The target is the Coenzyme Q-binding protein COQ10 START domain-containing protein from unclassified Armatimonadota.

Target sequence: MVTRVYETRIAAPVEALRAFHESVEALVKLTPPGTKVEIIGEDVAVREGALHVLRIRQGPLTTVWKARLSDVTENGFVDTMEAGPAKYWRHHHEFLPDGEGCLLRDTVTFQAPGGPLSPVVHALFLNRQVDAMFAHRHQVTKRELEQNRVEPGHEAG

Starting binder sequence: MDDAFTPEDRRRLEDYKGILAAAAIFNVGGPDSWTPEQRAYLREARREVRYYLRKERRDRARQ

Here is the predicted structure of the unmutated complex.
């Protein structure tokens, strides 16, 4: 069982960060290259008790990811994997005000598959893969929010 | 030798399938970003999946 915390300061209002995360469509934008994500569940809202169901395809490999949402507030939510490739996955999303900007914090607790081989799977690649995935997600989110900040037609002063 | 597909065999099969799925889902840099050690581990996982899938097919054919 491994826990990682990823934090990124974003020069945009926290309301923009919240809005970016209001649907599973943002997850599609955050998907790394070479992976295709299909939303196959009916519920796409970030809502208490929602079940987000995704089909994930990378080359010939297809798997289903089911995430149950809980603790939904204006400052974040938790998604817990009910089906997917890990033995355990809990992801706490936090959207925190920080001056005129905001802080994106992701706390992830996860357990690699492989039974007795799980510690080796963690050490060899899963820990680094999760680090790389969140680095990508934070980079995309920061870029999208900071570049689109003037979207309401107002010139930055 | 042992043609029966046991609950332990299914657990092992699912463990190896999970390893392959996790590697694919979290692979930000693509297959070419894997180290030789990581590639060897994934090759072994693929061999295990094929072994257990063949064992399962043989057991099903006996039934």
């Amino acid at each position: 069982m491994v826990t990682r915390v990823y934090e990124t300061r974003i020069a945009a209002p926290v309301e923009a960060l919240r809005a970016f995360h209001e649907s599973v469509e943002a997850l599609v934008k955050l998907t790394p290259p070479g992976t295709k994500v299909e939303i196959i569940g009916e519920d796409v809202a970030v809502r208490e008790g929602a079940l987000h169901v995704l089909r994930i395809r990378q080359g010939p490999l297809t798997t289903v990811w089911k995430a149950r949402l809980s603790d939904v507030t204006e400052n974040g939510f938790v998604d817990t994997m009910e089906a997917g490739p890990a033995k355990y996955w809990r992801h706490h999303h936090e959207f925190l005000p920080d001056g005129e900007g905001c802080l994106l914090r992701d706390t992830v607790t996860f357990q690699a598959p492989g039974g007795p081989l799980s510690p080796v799977v963690h050490a060899l690649f899963l820990n680094r893969q999760v680090d790389a995935m969140f680095a990508h997600r934070h980079q995309v989110t920061k870029r999208e929010l900071e570049q689109n900040r003037v979207e309401p037609g107002h010139e930055a002063g | 030798m042992d043609d029966a597909f046991t609950p332990e065999d299914r657990r092992r099969l699912e463990d190896y399938k999970g390893i392959l799925a996790a590697a694919a889902i979290f692979n930000v840099g693509g297959p070419d970003s894997w180290t030789p050690e990581q590639r060897a581990y994934l090759r072994e996982a693929r061999r295990e999946v094929r072994y257990y899938l063949r064992k399962e097919r043989r057991d099903r054919a006996r039934q």

All structures and effects on binding are computed from a model's assessment of the interface, not measured.

## Variant 1

Gly18→Glu + Leu20→Ile + Ala23→Val + Phe26→Ala alters the binder's first helix. The starting design, which is the first incumbent (the best design so far), has no reliable placement on the target, so its contacts are unknown. Judged against it, the variant confers diminished predicted binding. Its placement is also uncertain, leaving no contacts to explain the decline.

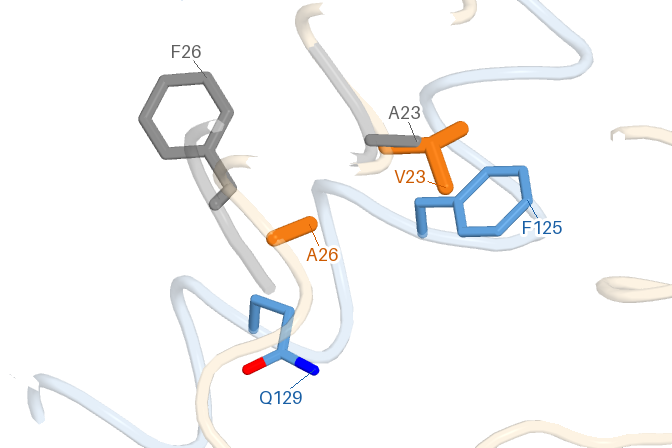
Phe26→Ala and Ala23→Val near target Phe125 and Gln129, with the old binder laid onto the new pose, old side chains gray, new ones orange and target residues blue. Throughout, dashed lines are the polar contacts of just the one model drawn; the text counts only contacts that most of the models share.

## Variant 2

Leu20→Phe + Asn27→Glu + Tyr41→Gln + Leu42→Phe spans both binder helices and the connecting loop, again at positions without known partners. Predicted affinity is lower than the incumbent's. No dependable pose emerges, and the cause remains open.

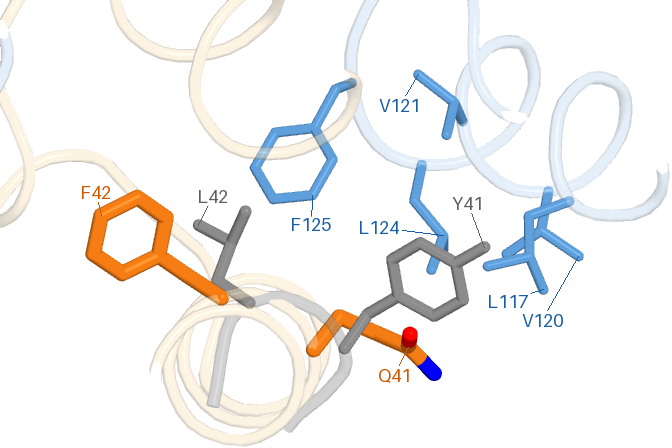
Tyr41→Gln and Leu42→Phe near target Val120, Leu124 and Phe125.

## Variant 3

Gly18→Met + Phe26→Tyr enlarges two first-helix residues whose contacts are undefined. Relative to the incumbent, modelled binding deteriorates. Methionine generally suits a helix better than glycine, but the pair does not settle the binder onto the target.

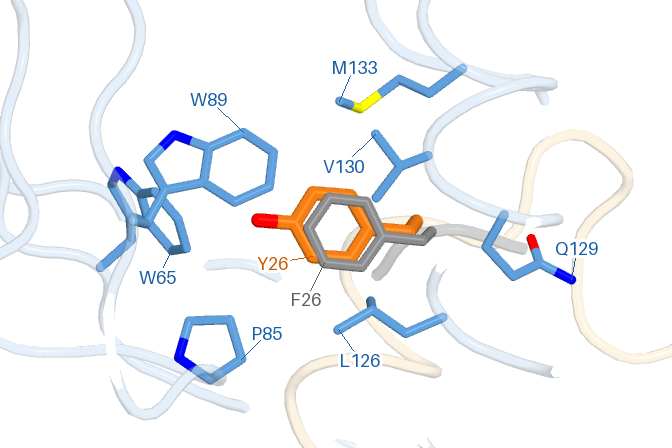
Phe26→Tyr near target Trp65, Trp89 and Leu126.

## Variant 4

Ala22→Lys + Ala24→Ile + Phe26→Glu + Val28→Ala changes the end of the first helix and the following loop, where no partners are established. With these substitutions, the complex is expected to be less stable. The pose stays unresolved, so the effect of the added charges cannot be traced.

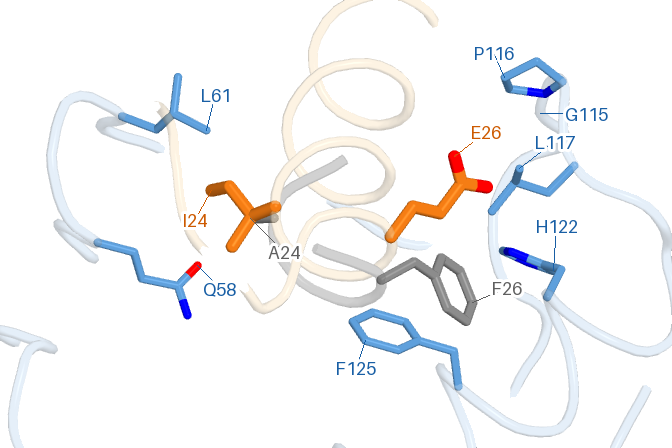
Phe26→Glu and Ala24→Ile near target Gln58, Leu61 and Phe125, with the old binder laid onto the new pose.

## Variant 5

Ala21→Ile replaces a small first-helix residue, its contacts unknown, with a branched hydrophobic one. The predicted affinity far exceeds the incumbent's, and this variant takes its place.

The binder now adopts a defined pose, with Ile21 against target Thr63, on a strand, and Pro85, in a loop. Isoleucine probably reaches nonpolar surface that alanine cannot, helping to seat the whole helix.

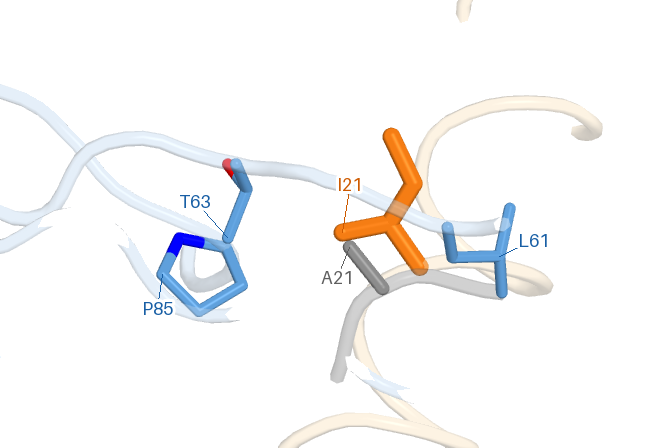
Ala21→Ile near target Leu61, Thr63 and Pro85.

## Variant 6

Glu37→Gln removes a charge from the second helix, where the glutamate rests against target Leu124. Affinity is predicted to decrease. Gln37 keeps that contact, while binder Ile25 loses target Thr63 and binder Phe26 loses target Pro85. The local contacts explain neither these distant shifts nor the decline.

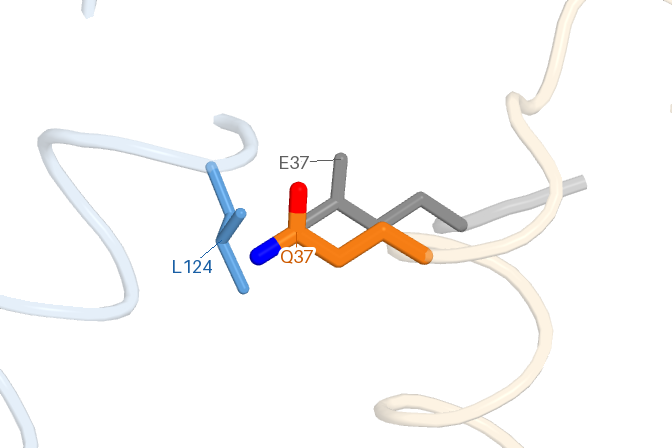
Glu37→Gln beside target Leu124.

## Variant 7

Tyr16→Trp + Gly18→Arg + Ala23→Gly + Asn27→Gln alters the first helix and loop. Tyr16 touches target Leu117, and Gly18 grazes target Pro85 and Pro113. Ala23 lies against target Phe125 and hydrogen-bonds through its backbone to Gln129, while Asn27 brushes target Pro32, Gln58 and Gln129. Judged against the incumbent, the set confers greatly diminished predicted binding.

Arg18 meets target Pro113 and Gln27 remains peripheral, but Trp16 and Gly23 hold no lasting contacts. Binder Phe26 also loses target Pro85. Glycine's flexibility and missing methyl group may loosen the helix, although no substitution is isolated.

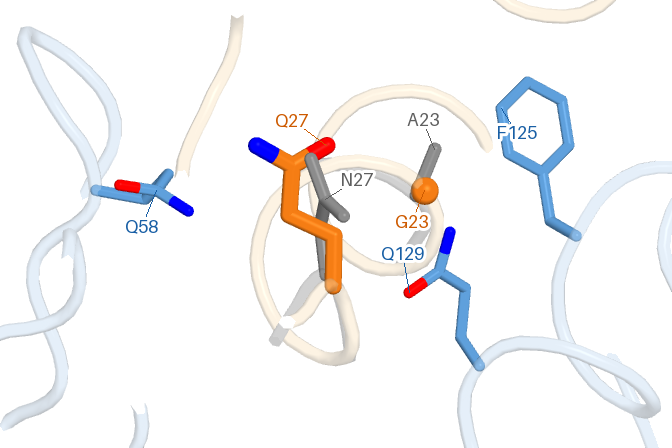
Asn27→Gln and Ala23→Gly near target Gln58, Phe125 and Gln129.

## Variant 8

The next set is Phe26→Met + Val28→Ile + Tyr41→Glu + Leu42→Val. Phe26 sits among target Trp65, Pro85, Ala86, Trp89, Leu126, Gln129 and Met133, and Val28 touches target Pro32, Ala132 and Met133. Tyr41 covers target Val120, Leu124 and Phe125, the last shared with binder Leu42. Modelled affinity is much lower than the incumbent's.

The defined pose disappears. Removing two aromatic rings from largely hydrophobic surroundings, and replacing one with a charge, is a plausible cause.

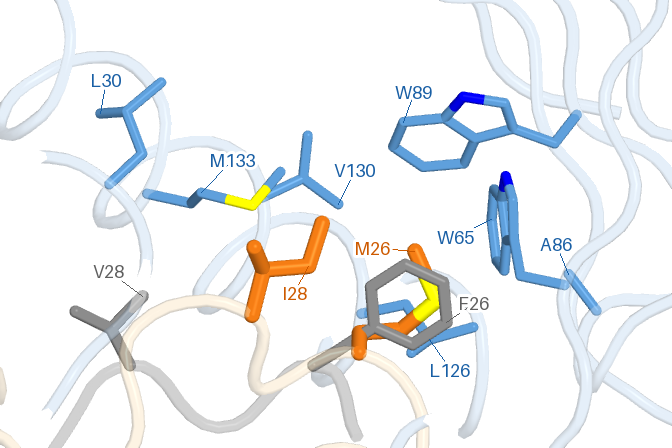
Phe26→Met and Val28→Ile near target Trp65, Trp89 and Met133.

## Variant 9

Ile19→Phe + Gln38→His changes one residue in each helix. Ile19 nestles against target Gly114, Leu117 and Val121. Gln38 contacts target Leu124 and Phe125 and hydrogen-bonds to the Leu124 backbone. Relative to the incumbent, predicted binding deteriorates sharply.

The binder can no longer be placed reliably. Phenylalanine may crowd the space that isoleucine fits, or histidine may miss the hydrogen bond.

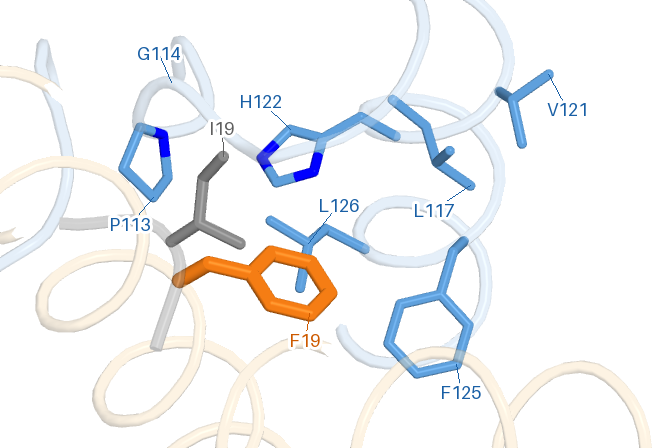
Ile19→Phe near target Gly114, Leu117 and Val121.

## Variant 10

Ile19→Leu + Ala24→Met + Phe26→His + Leu42→Phe revisits Ile19 by target Val121, Phe26 between target Trp65 and Leu126, and Leu42 on target Phe125. Ala24 touches target Gln58 and bonds to it through its own backbone. The resulting complex is expected to be far less stable.

No trustworthy pose remains. Polar histidine is probably a poor match for the hydrophobic pocket around binder position 26, but the other changes in shape could also contribute.

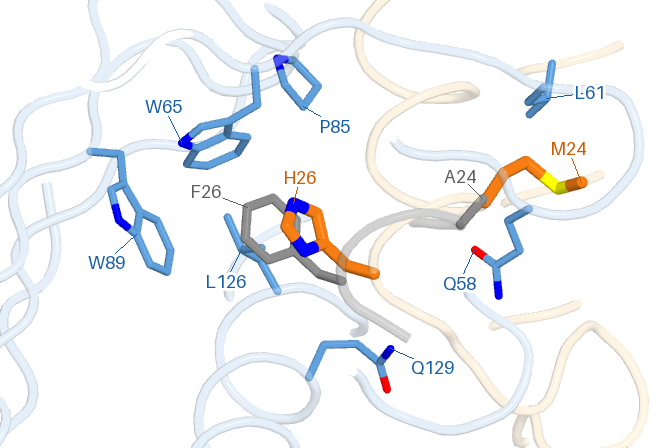
Phe26→His and Ala24→Met near target Gln58, Trp65 and Trp89.

## Variant 11

Tyr41→Phe + Glu44→Gly affects the second helix. Tyr41 lies across target Val120, Leu124 and Phe125, whereas Glu44 has no persistent partner. The computed affinity exceeds the incumbent's, and both substitutions are carried forward.

Phe41 keeps the same partners, and Gly44 has none. A ring without a hydroxyl may better suit this nonpolar face of the target helix, but the unchanged contacts do not show which substitution matters.

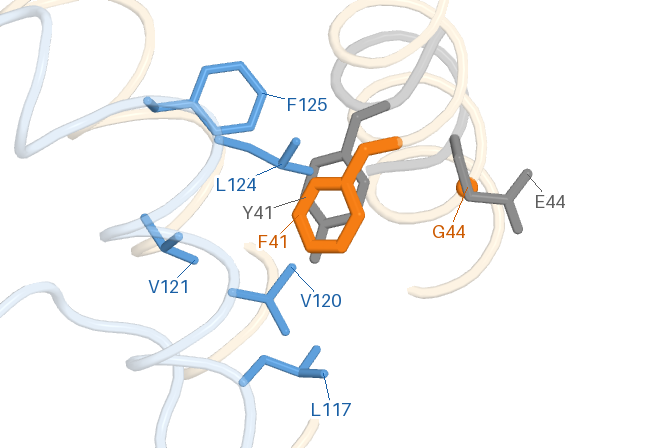
Tyr41→Phe and Glu44→Gly, with target Val120, Leu124 and Phe125.

## Variant 12

Ile21→Leu + Phe26→Leu places two leucines in the first helix. In the current incumbent, Ile21 only skims target Leu61 and Pro85, while Phe26 occupies the pocket lined by target Trp65, Trp89 and Leu126. Affinity is predicted to decrease steeply.

Leu21 engages target Leu61, Thr63 and Pro85, but Leu26 retains only Leu126, and binder Ala23 loses its hydrogen bond to target Gln129. The likeliest reading is that leucine cannot fill the pocket as a flat aromatic ring does.

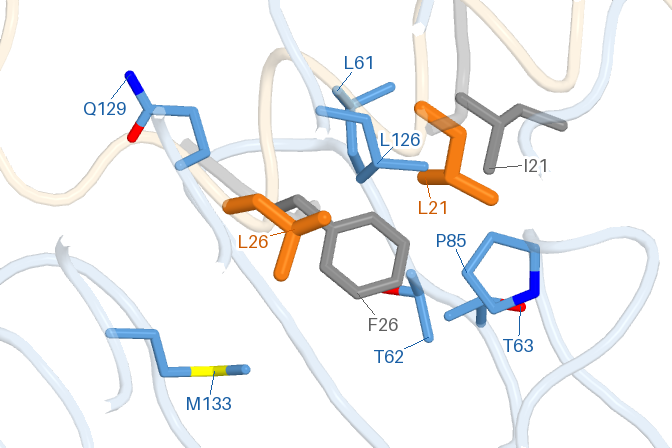
Phe26→Leu and Ile21→Leu near target Thr63, Pro85 and Leu126.

## Variant 13

Ile19→Val + Phe41→Ala shrinks two hydrophobic side chains. Ile19 contacts target Gly114, Leu117 and Val121, and Phe41 contacts target Val120, Leu124 and Phe125. Against the incumbent, the pair confers greatly diminished modelled binding.

The pose becomes indeterminate. Both residues grip the same target helix, so trimming them together probably removes too much buried surface.

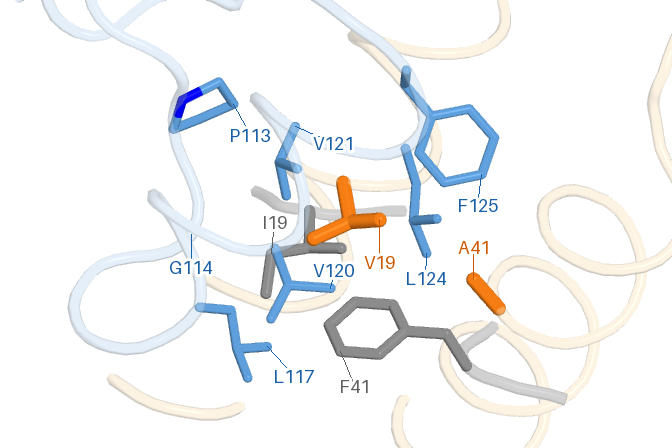
Ile19→Val and Phe41→Ala near target Leu117, Val121 and Leu124.

## Variant 14

Ile25→Val shortens a first-helix side chain that touches target Ile56, Thr63 and Pro85. Predicted affinity is lower than the incumbent's.

Val25 keeps target Ile56 and Pro85 but loses Thr63. Target Gln129 parts from binder Ala23 and Phe26 and bonds to the backbone of binder Val28 instead. In this background, the shorter side chain appears to let the helix shift unfavorably.

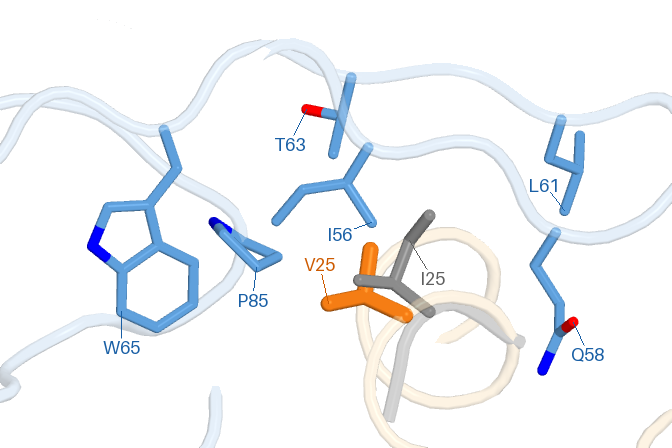
Ile25→Val near target Ile56, Thr63 and Pro85.

## Variant 15

Asp15→His + Ile21→Asp + Ile25→Val + Gly30→Ala extends along the first helix into the loop. Asp15 touches target Gly114 and hydrogen-bonds to the Gly115 backbone. Ile21 and Ile25 flank target Pro85, and Gly30 grazes target Gln58. Relative to the incumbent, computed binding deteriorates markedly.

His15 touches both target glycines without the hydrogen bond, and Ala30 makes no stable contact. Val25 adds target Trp65, while Asp21 brings a charge against target Thr63 and Pro85. The backbone bonds from binder Ala23 and Ala24 also disappear. Lost hydrogen bonds and a poorly accommodated charge may share responsibility.

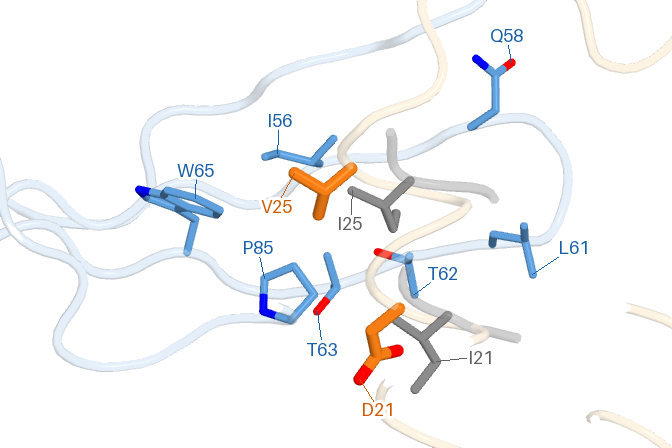
Ile25→Val and Ile21→Asp near target Ile56, Thr63 and Pro85.

## Variant 16

Ile25→Tyr + Phe26→Asp + Asn27→His + Val28→Gln rewrites the junction of helix and loop. Ile25 meets target Ile56, Thr63 and Pro85, and Phe26 fills the target's tryptophan-lined pocket. The Asn27 backbone bonds to target Gln58, and Val28 touches target Pro32, Ala132 and Met133. With this set, the complex is expected to be much less stable.

Tyr25 reaches target Gln58 and Leu61, but His27 and Gln28 make only glancing contacts. Asp26 abandons the tryptophans and forms a salt bridge with target Arg128, which apparently cannot compensate for the lost hydrophobic packing.

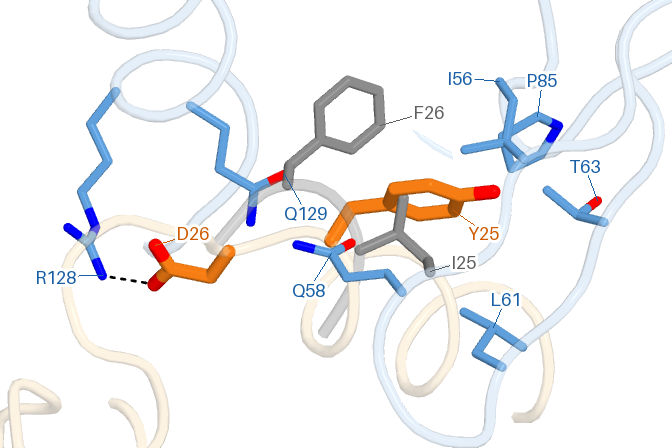
Phe26→Asp and Ile25→Tyr near target Ile56, Arg128 and Gln129, with the old binder laid onto the new pose.

## Variant 17

Leu20→Phe + Ala24→Lys + Ile25→Thr + Phe26→Met stays within the first helix. Leu20 brushes target Leu61, the Ala24 backbone bonds to target Gln58, Ile25 touches target Ile56, Thr63 and Pro85, and Phe26 occupies its pocket. The predicted affinity trails the incumbent's by a wide margin.

Phe20 finds no lasting partner, and Lys24 lies against target Leu61. Thr25 takes over the backbone bond to target Gln58 but loses Ile56. Met26 keeps target Pro85, Trp89 and Leu126 but misses Trp65, Ala86 and Gln129, suggesting that a flexible chain only partly replaces the ring.

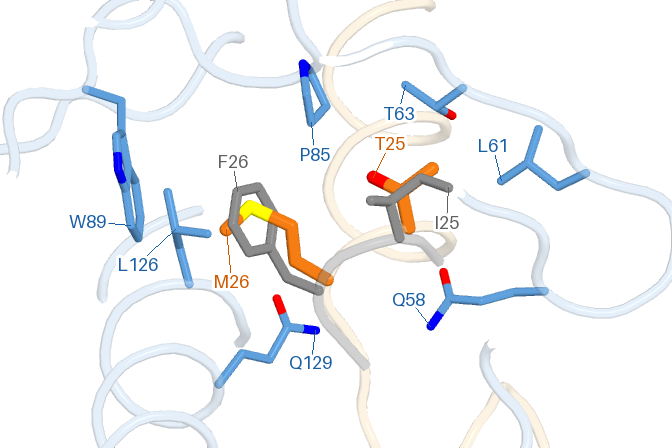
Phe26→Met and Ile25→Thr near target Gln58, Pro85 and Trp89.

## Variant 18

Arg12→Lys + Ile25→Val + Trp34→Tyr + Glu37→Lys involves both helices and the loop. Arg12 has no regular partner, Ile25 touches target Ile56, Thr63 and Pro85, Trp34 rests on target Phe125, and Glu37 on target Leu124. Affinity is predicted to increase, and all four substitutions are retained.

Lys12 remains free, Tyr34 and Lys37 keep their predecessors' partners, and Val25 again loses target Thr63. Binder Gln38 gains packing against target Leu124. Since Ile25→Val alone is unfavorable, the other substitutions probably offset it or change its setting, but the contacts do not reveal how.

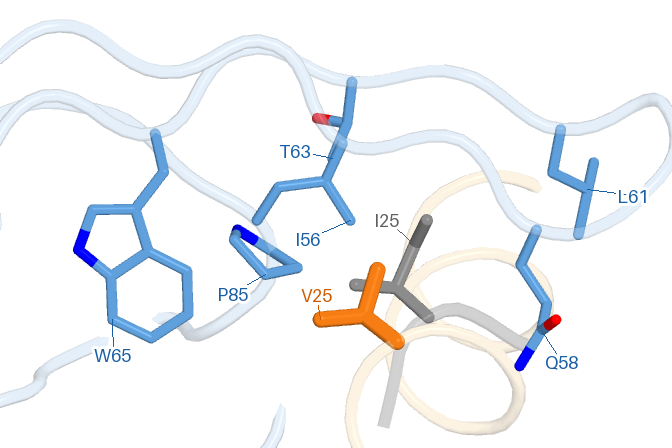
Ile25→Val with target Ile56, Thr63 and Pro85.

## What the predictions favor

Variant 18 is the best design overall, with a confidently modelled interface and far better predicted binding than the start. It carries Arg12→Lys + Ala21→Ile + Ile25→Val + Trp34→Tyr + Glu37→Lys + Tyr41→Phe + Glu44→Gly.

Final binder sequence: MDDAFTPEDRRKLEDYKGILIAAAVFNVGGPDSYTPKQRAFLRGARREVRYYLRKERRDRARQ

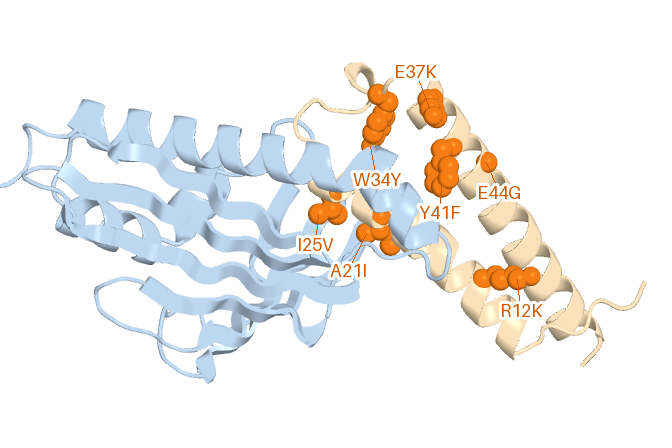
The final complex, with the target pale blue, the binder pale orange and side chains that differ from the start as orange spheres.

The predictions favor a largely hydrophobic interface. Binder Ile21, beside target Thr63, is the only gain traced to a single substitution. Phe26 makes the broadest contacts, among target Trp65, Pro85, Trp89, Leu126 and Met133. Every variant replacing it fares worse, although each carries other changes. Next to it, a branched nonpolar residue at binder position 25 covers target Ile56 and Pro85, and binder Val28 meets target Pro32, Ala132 and Met133.

Along the target helix, the favored residues are binder Ile19 against Leu117 and Val121, and an aromatic ring at binder position 41 across Val120, Leu124 and Phe125. Binder Tyr34 and Leu42 also cover target Phe125. Hydrogen bonds link the backbones of binder Ala23 and Ala24 to target Gln129 and Gln58, respectively, and binder Gln38 to the target Leu124 backbone.

With the caveat that these changes occur only in combinations, the predictions argue against acidic residues at binder positions 21, 26 and 41, reshaping Ile19, glycine at position 23, and giving up the ring at 26 or 41.